# Replacements in an antibody Fv against a bacterial RNA-binding S4 domain-containing protein

Target sequence: MNFTIEGEWIELCQLLKACNLCESGGAAKTLIQGGLVLVDGSVEQRRRKKIYPGQTVLCKDICITTK

Starting Fv: VH: QVQLQESGPGLVKPSETLSLTCTVSGGSISSDDYTWGWIRQPPGKGLEWIGSIVGLEITFYNPSLKSRVTISVDTSKNQFSLKMNSMTAADTAVYYCARAKFNNDDDSGKSTGIRFDYWGQGTLVTVSS VL: QSALTQPPSVSGAPGQRVAISCTGSSANIGAGNYVHWYQQLPRTAPKLLIYGSSNRASGVPDRFSGSQSGTSASLVITGLQPEDEADYFCQSFDSRKAAIVFGTGTKVTVL

Here is the predicted structure of the unmutated complex.
């Protein structure tokens, strides 16, 4: 799926919520810190990681392409 | 002290659905610091992860079992449950519920991957014709 | 059915060193995912022994140590004791399958 970033970047936890992968910040924290989220093919465990346009976020079987 | 206890039938007929519940005491199932899972062990064999629920919302399942497994949560009862459809003799096993942690045990805040730090005692489920 | 590969059994006399290998793939251990170890005494639930590849869980003696390199991990028991006779399982996460994977298990026998 595609996601348009409204500013220069979005925090990874906010991206997961905005894309409806989870409803709560607690669930987003658990997904990310549990090592269940890939950013550009690598595990990302920092929930406040800045995601810029042109990156790929994979969680479970859902792929988010940012723009 | 957190404790986990499995409950459900010890005997299931072939083609029927297994339904197990894990009751958590001494701690809240709603904590952001933990995830909750089911693991099974056929007699005399190794451990097989069945699935986990993350953030009380997101389920992850073993791909080989995904089509017949559902994990759910009842926060009002502090419980999580496993349903497994279409049981066969190959599904005879001890079924464990477990809590998983991912942060380091020190104060660093470092994440060290999902591992199961508390286990129930296990319940034997036999599938018999 | 994907599992991490462990030797079926290892043995040693009291006081000796034994090592248990855990071999995975580029999708799990080789992707940089941590390896955890469990001890299972007869007729009991598994107990977390090593987490994050090299950290001992609370109450675990320092004769247990873990390491990870490449697509493999290792559990080493030095000063082997009779109470160490148990089954040992490694565990990691497989990033390709989005799945937790356990090792095939190793029976440690104290001679």
């Amino acid at each position: 799926m595609n996601f348009t970033i409204e500013g220069e970047w979005i925090e990874l936890c906010q991206l997961l919520k905005a894309c409806n992968l989870c409803e709560s910040g607690g669930a987003a924290k658990t997904l990310i810190q549990g090592g269940l989220v890939l950013v550009d093919g690598s595990v990302e465990q920092r929930r406040r990681k800045k995601i810029y346009p042109g990156q790929t976020v994979l969680c479970k079987d859902i792929c988010i392409t940012t723009k | 002290q957190v404790q986990l206890q499995e409950s459900g039938p010890g005997l299931v007929k072939p083609s029927e659905t297994l339904s197990l519940t894990c009751t958590v005491s001494g701690g809240s199932i709603s904590s952001d610091d933990y995830t909750w899972g089911w693991i099974r062990q056929p007699p005399g064999k190794g451990l097989e992860w069945i699935g986990s629920i993350v953030g009380l919302e997101i389920t992850f399942y073993n791909p080989s079992l995904k089509s017949r497994v559902t994990i759910s949560v009842d926060t009002s009862k502090n419980q999580f449950s496993l349903k497994m459809n279409s049981m066969t003799a190959a599904d005879t096993a001890v079924y464990y519920c477990a809590r998983a942690k991912f942060n380091n045990d020190d104060d660093s805040g470092k994440s060290t991957g999902i591992r199961f730090d508390y286990w129930g005692q296990g319940t034997l489920v036999t599938v018999s014709s | 059915q994907s599992a991490l590969t462990q030797p079926p059994s290892v043995s040693g006399a009291p006081g000796q060193r034994v090592a248990i290998s855990c071999t995975g793939s580029s999708a799990n251990i080789g992707a940089g995912n941590y390896v955890h170890w469990y001890q299972q005494l007869p007729r009991t639930a598994p107990k977390l022994l090593i987490y994050g590849s090299s950290n001992r869980a609370s109450g675990v003696p320092d004769r247990f140590s873990g390491s990870q390199s490449g697509t493999s991990a290792s559990l080493v028991i030095t000063g082997l004791q009779p109470e160490d006779e148990a089954d040992y399982f490694c565990q990691s996460f497989d990033s390709r399958k989005a799945a937790i994977v356990f090792g095939t298990g190793t029976k440690v026998t104290v001679l």

The site centres on a target helix bearing Lys29, Thr30, Leu31 and Gln33, flanked by loops carrying Glu23, Ser24 and Leu36. Antibody residues are marked VH or VL, unmarked residues are the target's, and numbering is sequential along each chain. All structures and effects come from computation, with no experimental measurement.

## VH Asp32→Ser / VH Ile58→Arg / VH Asn103→Ser

VH Asp32 contacts Gly26 and Thr30, VH Ile58 rests against Cys22 and Leu31, and VH Asn103 grazes Gln33. The mutant is far inferior by the score. It yields no reliable pose, so contacts cannot explain the result.

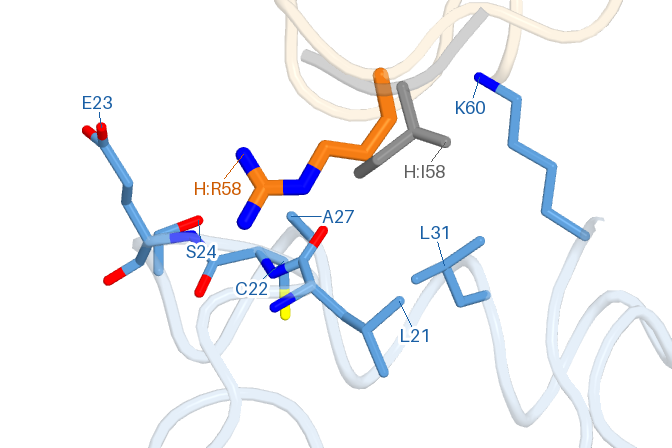
VH Ile58→Arg overlaid on the parent pose near Cys22 and Leu31, with the old side chain gray, the new orange and target residues blue. The close-ups each come from a single predicted structure, whose polar contacts are dashed; the text follows the consensus of the predictions, so the two can differ.

## VL Phe93→Leu

VL Phe93, in CDR-L3, lies against Leu36. Leucine is predicted to be beneficial and enters the parent sequence. It touches both Gly35 and Leu36, while VL Ser95 gains a hydrogen bond to the Gly35 backbone. A smaller hydrophobic group may fit this loop more closely.

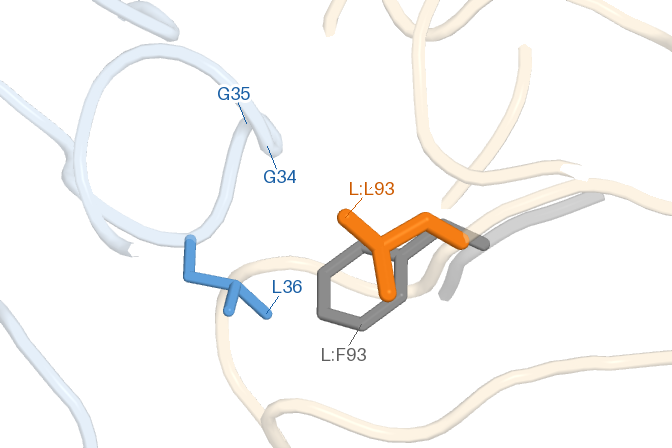
VL Phe93→Leu beside Gly34, Gly35 and Leu36.

## VH Phe102→Ser

In CDR-H3, VH Phe102 covers Thr30, Gln33 and Gly34. The replacement is predicted to be neutral and is not kept. Serine only brushes Thr30, VH Asp32 gains a hydrogen bond to Ser24, and VH Ile58 leaves Cys22. The ring may contribute little, or the changes may cancel.

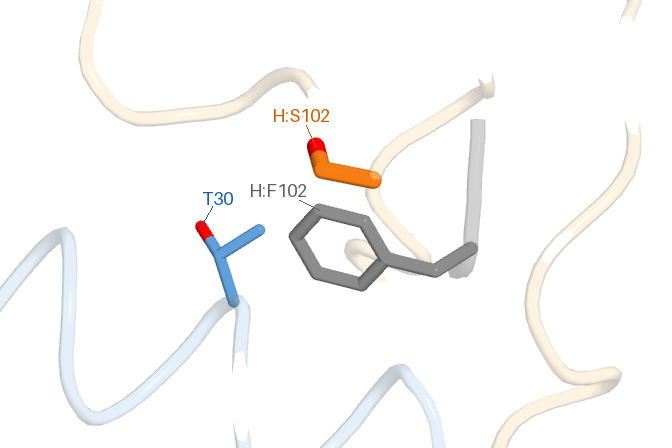
VH Phe102→Ser near Thr30, with the parent overlaid on the new pose.

## VH Ser111→His

VH Ser111, also in CDR-H3, touches Gln33 and hydrogen-bonds to its backbone. Superior by the score, this mutant becomes the parent sequence. Histidine lies against Gln33 and Gln45, its backbone bonding to the latter, and VH Asn103 settles against Gln33. The larger polar ring probably spans the glutamines better.

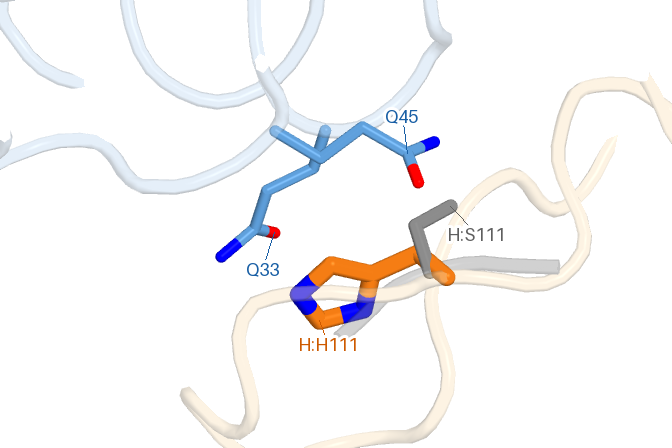
VH Ser111→His with Gln33 and Gln45.

## VH Asn103→Gly

VH Asn103 now contacts and hydrogen-bonds to Gln33. Glycine is predicted to be deleterious here, so asparagine stays. Glycine makes no stable contact, VH Ile58 loses Lys60, and VL Arg96 loses Leu38. Removing the amide probably costs an interaction that nothing in this parent replaces.

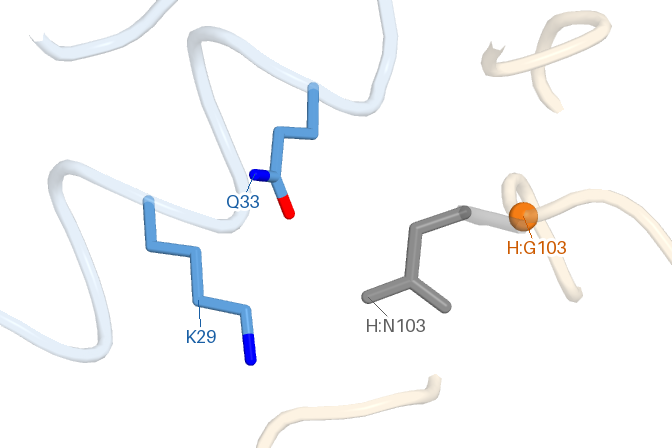
VH Asn103→Gly near Lys29 and Gln33.

## VH Glu57→Arg

VH Glu57, in CDR-H2, hydrogen-bonds to Ser24 and the Glu23–Ser24 backbone, despite the nearby negative charge of Glu23. The mutant is inferior by the score and is dropped. Arginine forms a salt bridge with Glu23 but loses those bonds, and VH Asn103 releases Gln33. Accepting hydrogen bonds from this loop seems to matter more than complementing its charge.

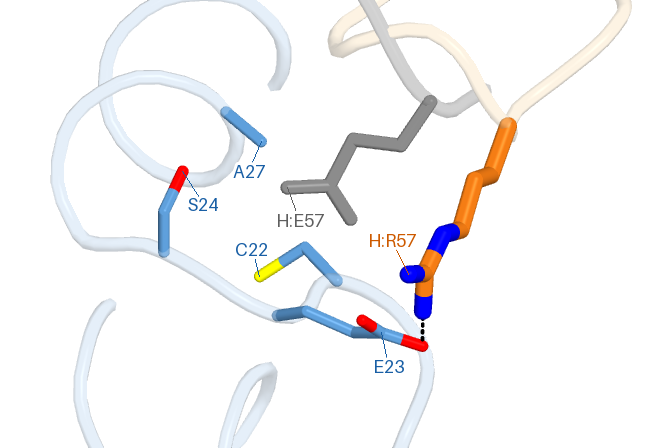
VH Glu57→Arg beside Glu23, Ser24 and Ala27.

## VL Ala31→Phe / VL Ala98→Gln

VL Ala31 (CDR-L1) scarcely reaches Val43, and VL Ala98 (CDR-L3) grazes Leu36. The pair is predicted to be beneficial and is carried forward. Phenylalanine covers Leu38 and Val43, and glutamine hydrogen-bonds to the Leu36 and Lys60 backbones. VH Asp32 gains a salt bridge to Lys29, while VL Ser95 and VL Arg96 lose contacts. Both larger side chains plausibly fill unused space, but their contributions cannot be separated.

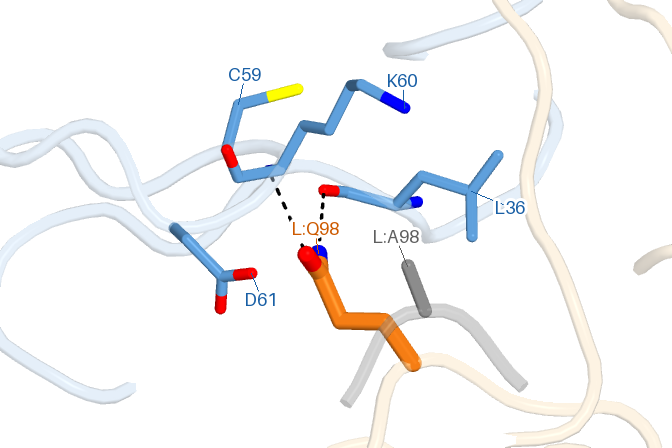
VL Ala98→Gln near Leu36 and Lys60.

## VL Ser95→Pro

VL Ser95 lightly touches Leu38 and Val43. By the score, proline is inferior, and serine remains. Proline meets Val43 and VL Gln98 adds contact with Leu36, gains that do not explain the decline. The rigid ring may strain CDR-L3.

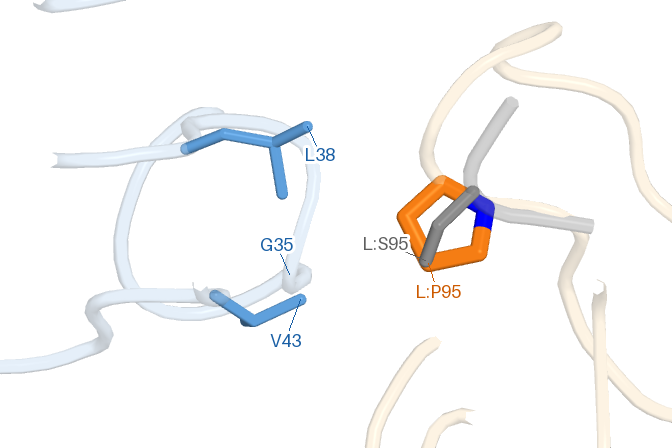
VL Ser95→Pro with Gly35, Leu38 and Val43.

## VH Phe60→Ile

VH Phe60, in CDR-H2, sits against Leu31, Leu36 and Lys60. The replacement is predicted to be deleterious and is discarded. Isoleucine retains only Leu36, and VH Asp32 and VH Asn103 lose contacts with the helix. The branched side chain appears too short to span this largely hydrophobic patch.

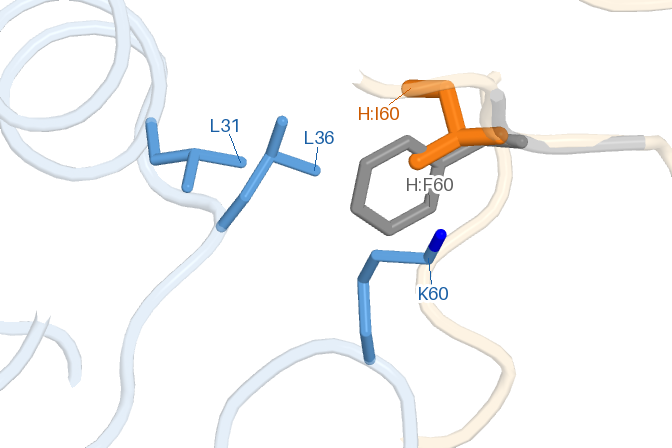
VH Phe60→Ile among Leu31, Leu36 and Lys60.

## VH Phe102→Ser / VH Asn103→Gly / VH Arg115→Pro

VH Phe102 covers Lys29, Thr30, Gln33 and Gly34, VH Asn103 bonds to Gln33, and VH Arg115 has no stable target contact. The combination is superior by the score and becomes the parent sequence.

The new residues at most graze the target. However, the VH Asn104 backbone now bonds to Gln33, the VH Asp32 backbone bonds to Thr30, and VH Asp105 takes over the Lys29 salt bridge from VH Asp32. Singly, in earlier parents, serine is predicted to be neutral and glycine deleterious, while proline is untested alone. Together they may reshape CDR-H3 so that neighbouring residues engage.

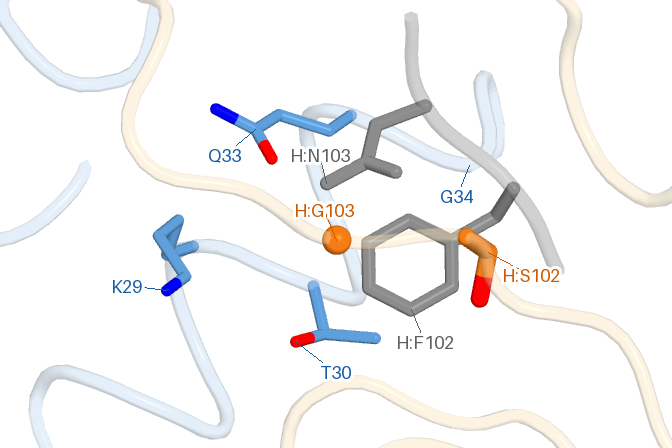
VH Phe102→Ser / VH Asn103→Gly beside Lys29, Thr30, Gln33 and Gly34.

## VH Gly103→Arg / VH Asp107→Gly / VH Gly109→Glu

VH Asp107 lies along Arg46–Arg48, hydrogen-bonding to the Arg47 and Arg48 backbones and forming a salt bridge with Arg48. Both glycines merely skim the target. Predicted to be strongly deleterious, the mutant is set aside. VH positions 103 and 107 hold no stable contact, glutamate only brushes Gln45 and Arg46, and VH residues 104–106 lose their bonds to the helix. Losing the aspartate anchor is a likely cause, though not an isolated one.

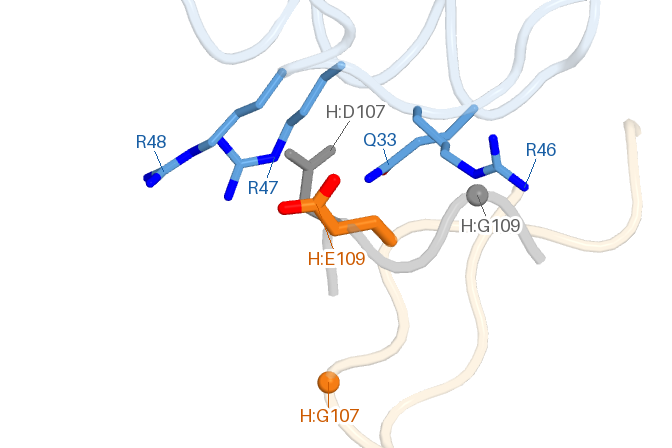
VH Asp107→Gly / VH Gly109→Glu near Arg46–Arg48, with the parent overlaid on the new pose.

## VH Glu57→Trp / VH Phe60→Leu

VH Glu57 bonds to Glu23 and Ser24, while VH Phe60 spans Leu31, Leu36 and Lys60. This pair is far inferior by the score and is not kept. Tryptophan lies along Leu21–Glu23, bonding instead to the Leu21 backbone, and leucine reaches only Leu36. VH Asp33 also loses its salt bridge to Lys29. The added bulk apparently cannot offset these losses.

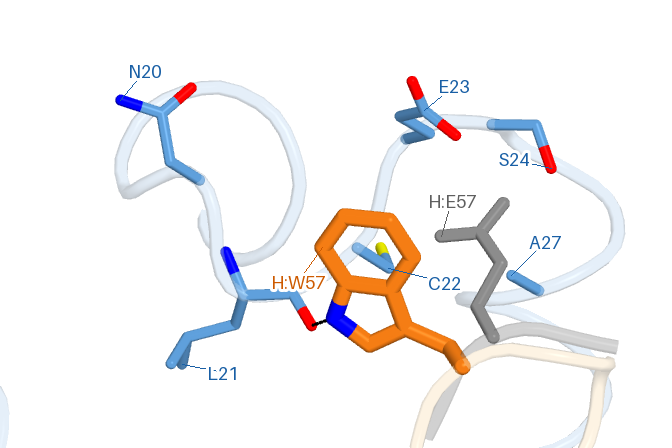
VH Glu57→Trp beside Leu21, Cys22, Glu23 and Ser24.

## VH Asp106→Asn / VH Asp107→Trp / VH Gly113→Thr

The VH Asp106 backbone bonds to Gln33, VH Asp107 holds the arginine loop, and VH Gly113 skims Gln33, Gly34 and Gln45. The predicted effect is strongly deleterious, leaving the parent sequence unchanged. Threonine meets Gly34, but VH residues 104–107 lose their bonds to the target. Removing negative charge beside a basic surface probably contributes.

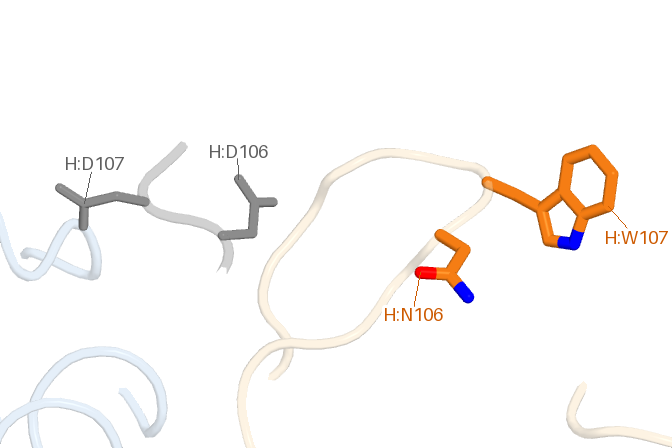
VH Asp106→Asn / VH Asp107→Trp, with the parent overlaid on the new pose and no target residue near enough to draw.

## VH Gly103→Gln / VL Phe31→Leu

VH Gly103 grazes Thr30 and Gln33, and VL Phe31 covers Leu38 and Val43. By the score the mutant is far inferior, and it is dropped. Glutamine finds no stable contact, leucine keeps only Val43, and the Lys29 salt bridges and the VH Asn104 bond to Gln33 disappear. This version of CDR-H3 may need glycine's flexibility, although the lost ring could also matter.

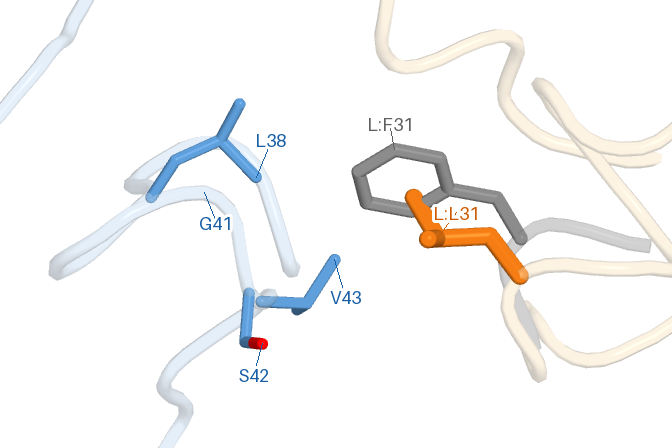
VL Phe31→Leu near Leu38 and Val43.

## VH Asn104→Asp / VH His111→Ser

VH Asn104 bonds through its backbone to Gln33, and VH His111 engages Gln33 and Gln45. The pair is predicted to be deleterious and is not adopted. Serine still bonds to both glutamines, but aspartate hardly reaches Gln33, VH Asp106 loses its bond there, and VH Asp107 leaves Arg46. The cost may be spread across the loop.

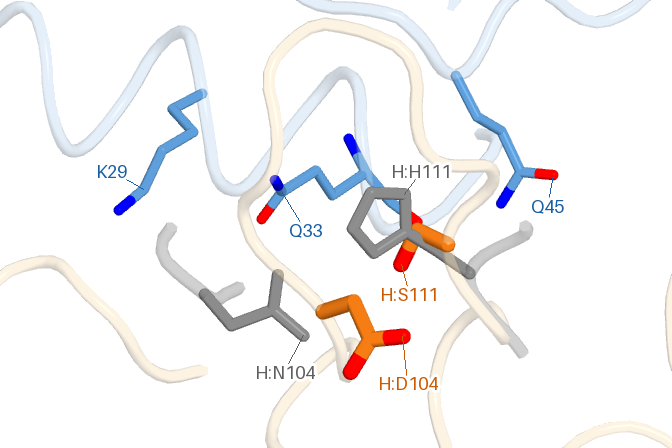
VH Asn104→Asp / VH His111→Ser with Lys29, Gln33 and Gln45.

## The final design and what the target wants

The best design, far superior to the start by the score, carries VH Phe102→Ser / VH Asn103→Gly / VH Ser111→His / VH Arg115→Pro and VL Ala31→Phe / VL Phe93→Leu / VL Ala98→Gln.

Final Fv: VH: QVQLQESGPGLVKPSETLSLTCTVSGGSISSDDYTWGWIRQPPGKGLEWIGSIVGLEITFYNPSLKSRVTISVDTSKNQFSLKMNSMTAADTAVYYCARAKSGNDDDSGKHTGIPFDYWGQGTLVTVSS VL: QSALTQPPSVSGAPGQRVAISCTGSSANIGFGNYVHWYQQLPRTAPKLLIYGSSNRASGVPDRFSGSQSGTSASLVITGLQPEDEADYFCQSLDSRKQAIVFGTGTKVTVL

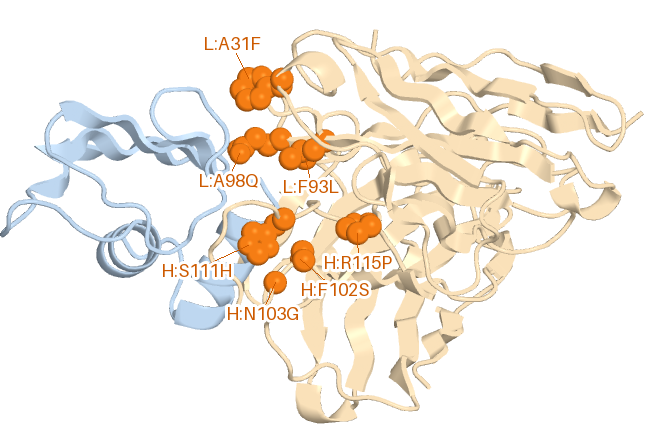
The final complex, with the target pale blue, the Fv pale orange and side chains that differ from the start as orange spheres.

The predictions favor hydrophobic cover for Leu31, Leu36, Leu38 and Val43, with phenylalanine at VH 60 and VL 31 and leucine at VL 93. Around this patch they favor hydrogen-bonding side chains: glutamate at VH 57, histidine at VH 111 and glutamine at VL 98. Aspartates at VH 33, 105 and 107 complement Lys29 and Arg48, and VH Ser102, VH Gly103 and VH Pro115 are favored as a set.

They disfavor aliphatic replacements at VH 60, charge reversal at VH 57, proline at VL 95, and combinations that remove VH Asp107 or enlarge VH Gly103 in the final loop.